Side-chain swaps in a nanobody designed against CutA

The target was the divalent-cation tolerance protein CutA: MNEDYIMVLCSAPDSTEAENIAEQILEQKLAACITMQPNVYSFYHWHGEVQKDREVLMMIKTRGQLFDELNQAIKRMHSYETPEIIALPVKDGDRQYLSWIDQVT

The starting nanobody was: QVQLQESGGGLVQAGGSLRLSCAASGSTSRIKFTGWYRQAPGKEREQVAGIYDSDIIVYADSVKGRFTISRDNDTVYLQMNSLKPEDTAVYYCAARLRSEIGGGYENLYWGQGTQVTVSS

Backbone model:
């Protein structure tokens, strides 16, 4: 990932798994902050039908250069073999906040 | 499908130790995560410890340094040392199986629970 800062979106099946992942990636300094939104409904195609799941959305703030290692750490813990892990570039942010991301990762 | 059977609960004095066992049967090769949870009267069920198929281990802050989770084949153990009255609860074993995205995930498979009572 070439962006200086990214927000990574990752869906987890419940709060327990989301919290386990969050604690581990923070401990490994792969993320500065994880904000979680519980009670998210994901609608998607599966075998020609629309499925609906209740999940927890994780919004992970980190440095772009950490994406590959972060991705692997999440996959080692996530219940899905191919979990939703998508990086969005941070176009701009408060300078002190972004500097803090560098300091804690 | 998996079935989980807990054992090792009981009555113990504060400061004592207990070892809980969770024996899994069925589709055990698909297990991604096995965890110990507890529920005290009037409280919500909380994760105490867990172990992933990758050997990643997690603990709740309230038990770090006192409890140790381990796995041998299809049995997961929780060694509970320096027990406190606050550890009194029904302890449950639970497992999550691997899933492919798009097929949905399976809910946690739960054991029936084992009572742990720590007297002061």
């Amino acid at each position: 990932m070439n962006e200086d800062y990214i927000m990574v979106l990752c869906s987890a099946p419940d709060s327990t798994e989301a919290e386990n992942i969050a604690e581990q990636i923070l401990e490994q300094k792969l993320a500065a902050c994880i904000t979680m939104q519980p009670n998210v409904y994901s609608f998607y195609h599966w075998h020609g039908e629309v499925q609906k799941d209740r999940e927890v959305l994780m919004m992970i703030k980190t440095r772009g250069q950490l994406f590959d290692e972060l991705n692997q750490a999440i996959k080692r813990m996530h219940s899905y073999e191919t979990p939703e892990i998508i990086a969005l570039p941070v176009k701009d942010g408060d300078r002190q906040y972004l500097s803090w991301i560098d300091q804690v990762t | 499908q998996v079935q989980l059977q807990e054992s090792g609960g009981g009555l113990v004095q504060a400061g004592g130790s207990l070892r809980l066992s969770c024996a899994a049967s069925g589709s055990t090769s698909r297990i991604k995560f096995t965890g110990w949870y507890r529920q005290a009267p009037g409280k919500e069920r909380e994760q105490v410890a867990g172990i992933y198929d990758s050997d990643i281990i997690v603990y709740a802050d309230s038990v770090k340094g006192r409890f140790t989770i381990s796995r041998d084949n299809d049995t997961v153990y929780l060694q509970m040392n320096s027990l406190k009255p606050e550890d009194t609860a029904v302890y449950y074993c639970a497992a999550r199986l691997r899933s492919e995205i798009g097929g949905g995930y399976e809910n946690l498979y739960w054991g029936q629970g084992t009572q742990v009572t720590v007297s002061s």

The site spanned CutA's helical residues around Asn20 and Met77, loops at Pro13–Asp14 and His78–Thr82, and strand residues Tyr44, Trp46 and Asp53. The nanobody met the helices mainly with its framework, CDR1 and CDR2, and the loops mainly with CDR3. Numbering is sequential along each chain, without an antibody scheme, and every swap was in the nanobody. All structures and effects on binding were computed, not measured.

1. Val58Asn left predicted binding about the same. Val58 in CDR2 had rested against CutA's Asn20, while the polar Asn also reached Gln24 and hydrogen bonded to Glu23 and the Asn20 backbone. Losses elsewhere may have offset this: nanobody Gln47 left target Thr16, and nanobody Arg98 lost its salt bridge to target Glu81. The starting design remained the running best.

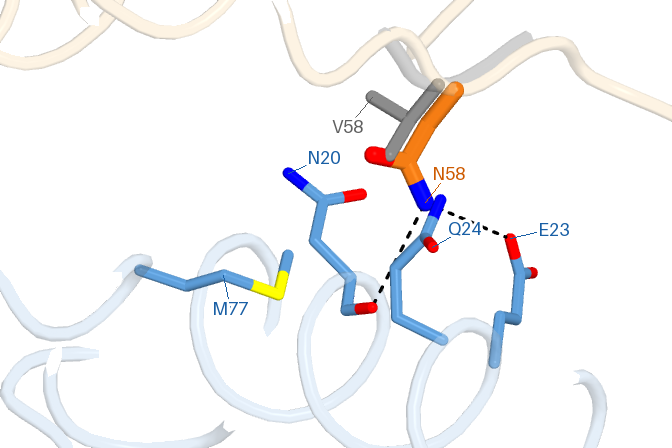
Val58Asn near CutA's Asn20, Glu23, Gln24 and Met77, with the old side chain gray, the new one orange and target residues blue. Here and below, any dashes link polar atoms that lie close in one sampled model; the text goes by what most predictions agree on, which may be fewer bonds.

2. Val58Phe + Glu100Lys + Gly102Ala gave a poorer predicted binder and was dropped. Beforehand, Val58 lay against the target's Asn20, while in CDR3 Glu100 only grazed target residues Tyr80 to Thr82, and Gly102 grazed Tyr44. The variant could not be placed reliably, and no single swap could be blamed.

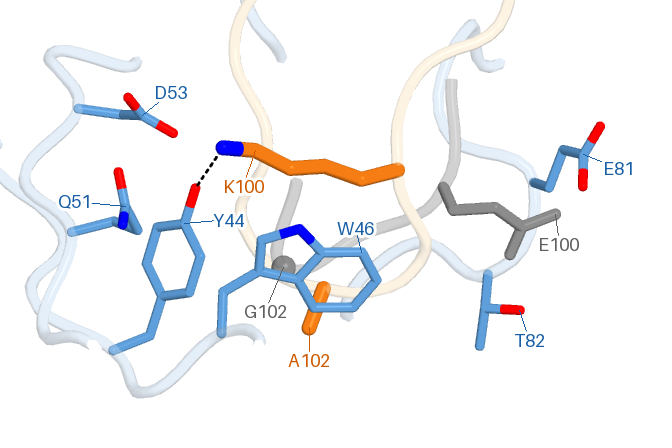
Glu100Lys and Gly102Ala near CutA's Tyr44, Trp46, Asp53, Glu81 and Thr82.

3. Gly102Leu made no real difference to predicted binding and was not kept. Where glycine had hardly reached CutA's Tyr44, leucine nestled against both Tyr44 and Trp46. Aromatic rings are natural partners for leucine, but the added contact brought no clear gain.

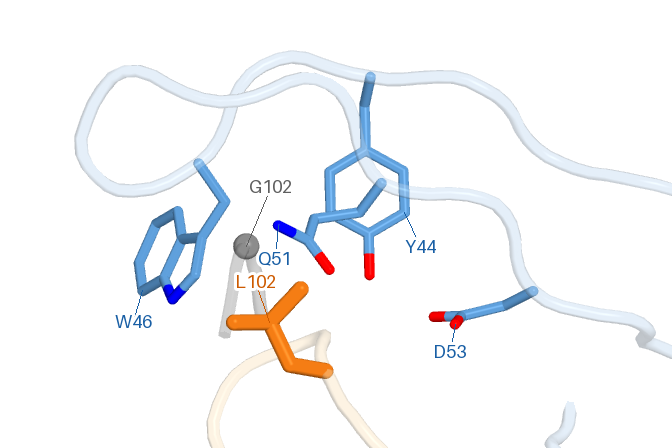
Gly102Leu beside CutA's Tyr44 and Trp46, with the old binder laid onto the new pose.

4. Val58Ala + Arg98Ser + Gly102Ala came out as a poorer predicted binder, so the starting design stayed. The swaps trimmed the side chain facing CutA's Asn20, removed the CDR3 charge paired with its Glu81, and added a methyl near its Tyr44. Any of these might have mattered, and no dependable binding mode emerged to inspect.

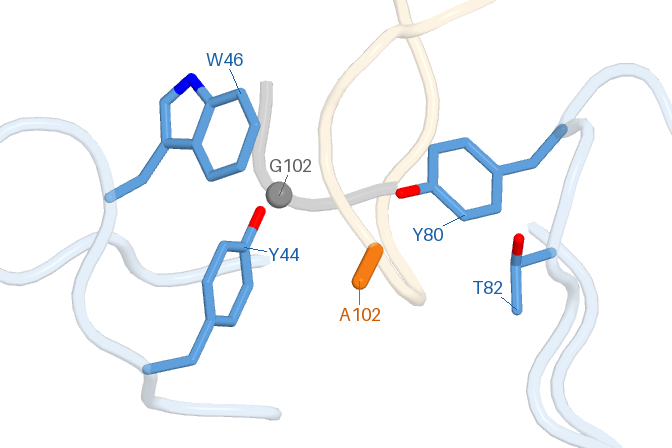
Gly102Ala near CutA's Tyr44, Trp46, Tyr80 and Thr82.

5. Glu100Pro produced a better predicted binder and became the running best. Glutamate had only skimmed the target's Tyr80–Thr82 stretch. Proline sat against CutA's Trp46, and its backbone hydrogen bonded to the backbone of Glu81 and Thr82. The ring may have held CDR3 in a shape suited to that pairing, and losing a negative charge near Glu81 could also have helped.

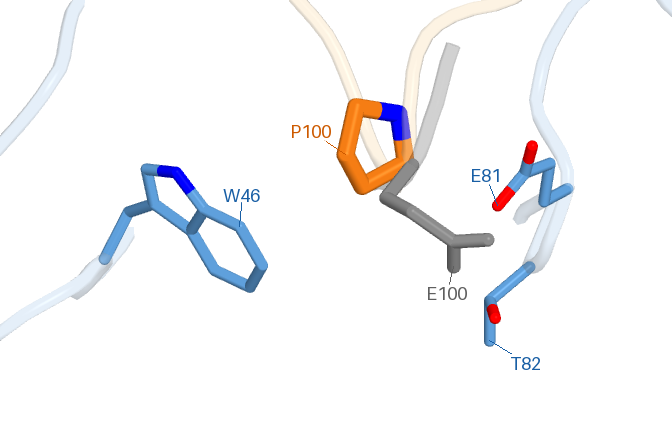
Glu100Pro with CutA's Trp46, Glu81 and Thr82.

6. Gly102Tyr made a far poorer predicted binder and was discarded. Gly102 had been lightly touching the target's Tyr44, Asp53 and Tyr80, and the variant had no trustworthy placement. Since leucine was tolerated in round 3, glycine was not always required. Perhaps tyrosine was too large, or the Pro100 loop left less room.

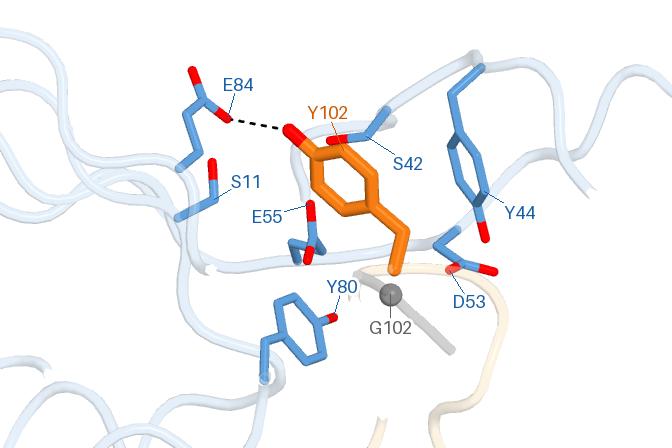
Gly102Tyr with nearby CutA residues including Tyr44, Asp53 and Tyr80.

7. With Ser99Ala + Gly102Ile + Gly104Ala, the nanobody was a much poorer predicted binder, and the Pro100 design stayed. Ser99 had paired backbones with CutA's Ser79 and Glu81, Gly102 had lain near its Tyr44, and the Gly104 backbone had hydrogen bonded to its Tyr80. The resulting complex was too uncertain to read. Replacing two glycines could have restricted the CDR3 turn, though no swap was isolated.

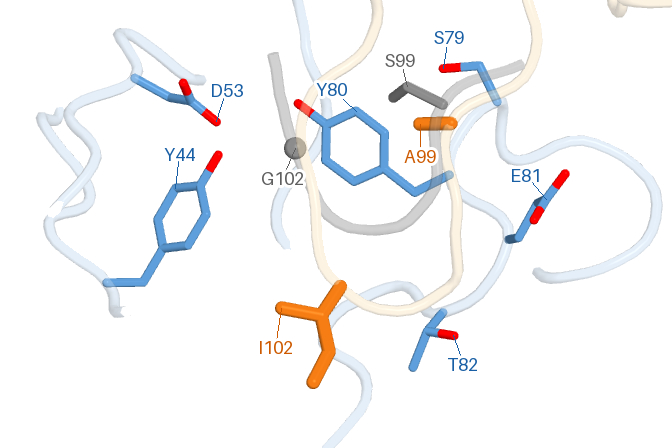
Ser99Ala and Gly102Ile near CutA's Tyr44, Asp53 and Ser79–Thr82, with the variant laid onto the earlier design's pose.

8. Ile101Met was about level with the running best in predicted binding and was not adopted. In CDR3, isoleucine had leaned on the target's Tyr44 and Trp46. The longer, unbranched methionine kept Trp46 but exchanged Tyr44 for Thr82, apparently an even trade.

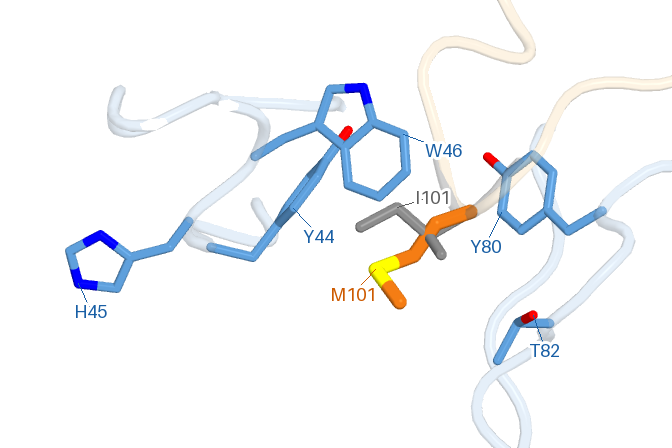
Ile101Met among CutA's Tyr44, Trp46, Tyr80 and Thr82.

9. Phe33Tyr + Ser99Val + Tyr105Ser yielded a better predicted binder, and all three swaps were carried forward. Val99 preserved the backbone bonds to CutA's Ser79 and Glu81 and added side-chain contact with Tyr80. In CDR1, Tyr33 brushed the target's Thr16 as well as the Asn20 that Phe33 had grazed. Ser105 made no lasting contact, where tyrosine had skimmed the target's Pro13 and Arg54. Valine's nonpolar contact and liking for an extended backbone offered a plausible explanation, but the credit belonged to the set.

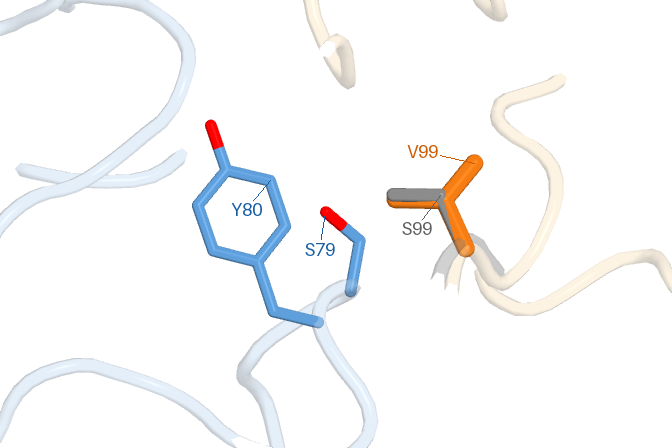
Ser99Val beside CutA's Ser79 and Tyr80.

10. Arg96Ile resulted in a far poorer predicted binder and was rejected. This CDR3 arginine had lain against the target's Pro13 and Ser79 and formed salt bridges with Asp14 and Glu17. The variant found no convincing position on CutA, probably because a short, uncharged side chain could not engage that acidic pair.

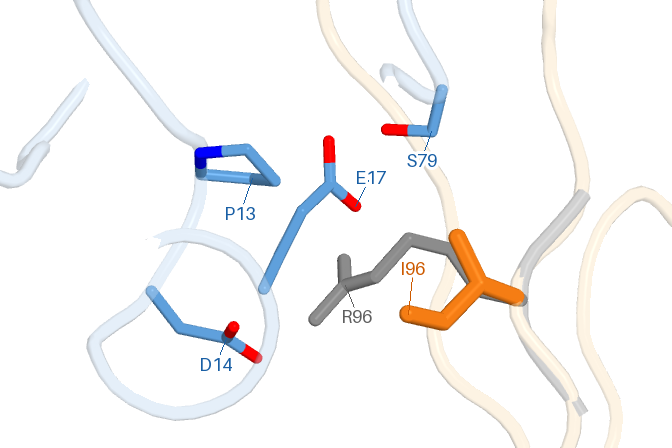
Arg96Ile near CutA's Pro13, Asp14, Glu17 and Ser79, with the variant laid onto the earlier design's pose.

11. Tyr52Phe was a poorer predicted binder, so the round 9 design stayed. The CDR2 tyrosine had hydrogen bonded to CutA's Asn20 and rested on Met77. Phenylalanine touched both but, lacking the hydroxyl, lost the bond, and nanobody Val58 also came off Asn20. That suggested the target's amide wanted a polar partner.

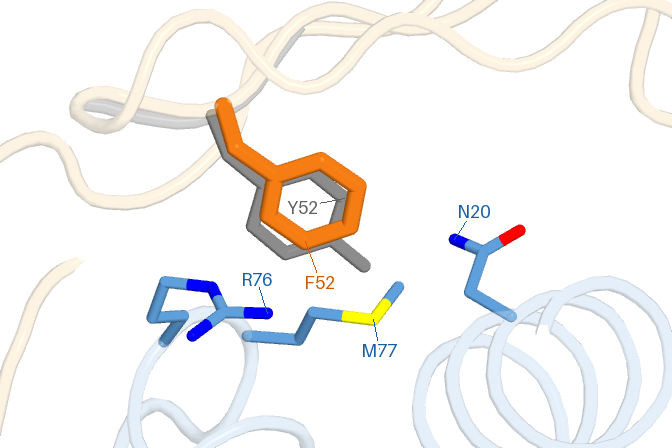
Tyr52Phe with CutA's Asn20, Arg76 and Met77.

12. Ile101Met, now on the round 9 design, gave a better predicted binder and became the running best. As in round 8, methionine lay against the target's Trp46 and Thr82 instead of Tyr44 and Trp46. Those contacts did not explain the different outcome, although the intervening swaps may have changed how well it fitted.

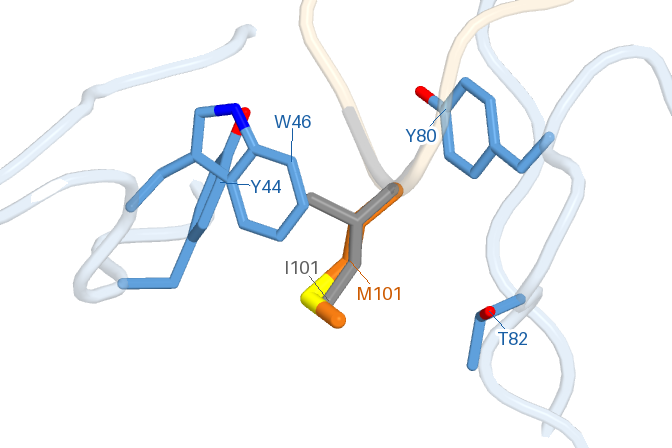
Ile101Met near CutA's Tyr44, Trp46, Tyr80 and Thr82.

13. Gly104Glu led to a much poorer predicted binder and was not kept. The glycine had sat in faint contact with CutA's Pro13, Asp53 and Tyr80, and the variant's position was unresolved. Glutamate may have crowded the turn or been repelled by Asp53. Round 7 also fitted a need for glycine here, though other swaps clouded that result.

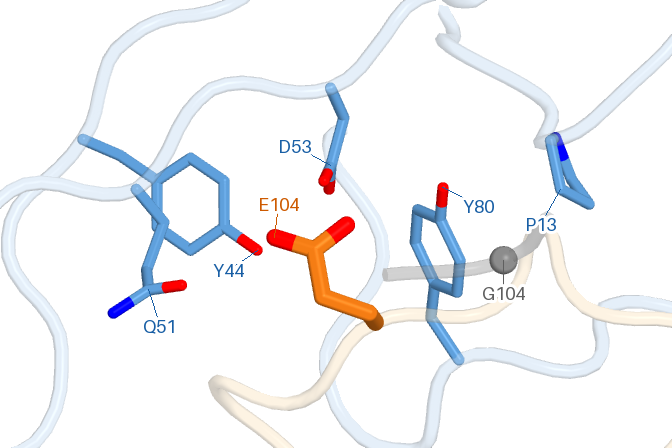
Gly104Glu near CutA's Pro13, Tyr44, Asp53 and Tyr80, with the variant laid onto the earlier design's pose.

14. Tyr52Phe, this time on the Met101 design, was again a poorer predicted binder and was dropped. The ring still touched the target's Asn20 and Met77, but the hydrogen bond to Asn20 vanished. Nanobody Val58 and Gln47 lost contact with target Asn20 and Thr16, respectively. A new salt bridge from nanobody Arg30 to target Glu81 evidently did not compensate.

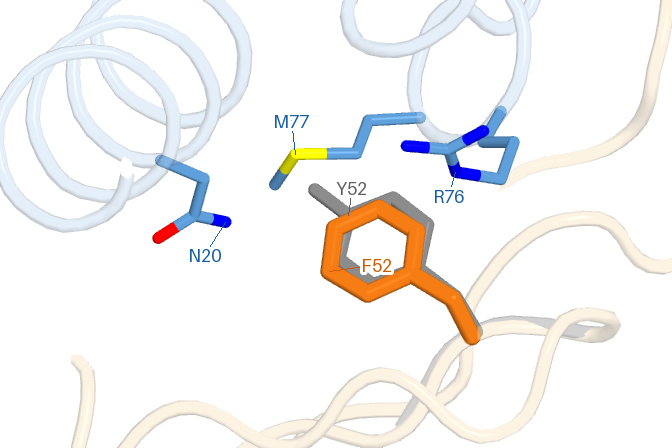
Tyr52Phe beside CutA's Asn20, Arg76 and Met77.

15. Pro100Arg made a poorer predicted binder, so proline stayed. Arginine kept both the contact with CutA's Trp46 and the backbone bonds to Glu81 and Thr82, leaving the drop unexplained by contacts. Proline had now outdone both an acidic and a basic flexible residue, which hinted that its rigidity mattered.

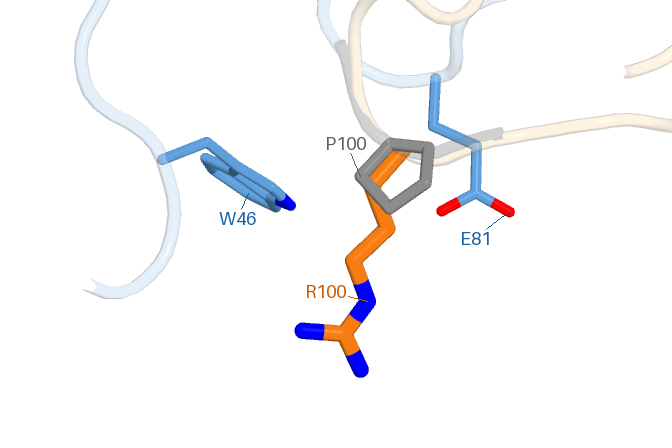
Pro100Arg with CutA's Trp46 and Glu81.

16. Lys32Tyr gave a far poorer predicted binder and was discarded. The CDR1 lysine had hydrogen bonded to the backbone of CutA's Arg76 and lain along Met77, His78 and Ser79. Tyrosine gave up Arg76 and Met77, bonding instead to Glu17 and the Ser79 backbone. Nanobody Arg98 gained contacts with the target's His78, Ser79 and Glu81, while Arg96 left target Pro13. Lysine's positive charge probably suited the exposed carbonyls at the helix end in a way these new contacts could not replace.

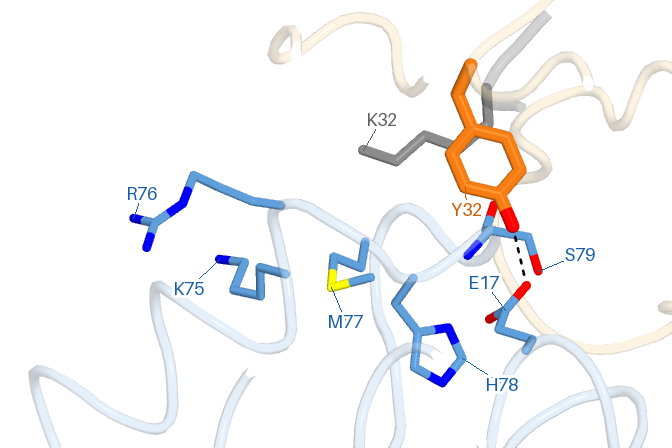
Lys32Tyr with CutA's Glu17 and Lys75–Ser79.

The overall best was the round 12 design, carrying Phe33Tyr + Ser99Val + Glu100Pro + Ile101Met + Tyr105Ser: QVQLQESGGGLVQAGGSLRLSCAASGSTSRIKYTGWYRQAPGKEREQVAGIYDSDIIVYADSVKGRFTISRDNDTVYLQMNSLKPEDTAVYYCAARLRVPMGGGSENLYWGQGTQVTVSS

It was a far better predicted binder than the start, with moderate confidence in the modelled interface.

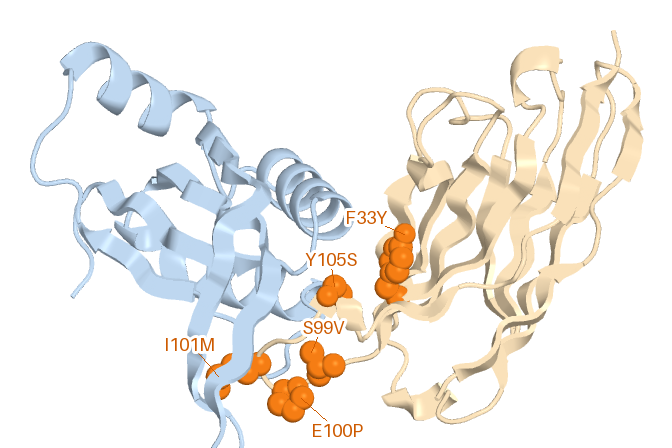
The whole final complex, with CutA pale blue, the nanobody pale orange and side chains that differ from the start as orange spheres.

For this target, the predictions favored three polar anchors on the nanobody: Arg96 against CutA's Asp14 and Glu17, Lys32 at its Arg76 backbone, and the Tyr52 hydroxyl at its Asn20. They also favored a CDR3 that paired backbones with the target's Ser79, Glu81 and Thr82 and presented nonpolar side chains, with Val99 on Tyr80 and rigid Pro100 and flexible Met101 on Trp46. Valine's benefit was seen only in combination, and methionine's in only one background.

The predictions argued against stripping the anchors of their charge or hydroxyl, or putting tyrosine at nanobody position 102 or glutamate at 104, where glycines were the safer choice. Extra contacts alone, as with Asn58 and Leu102, did not make a better predicted binder.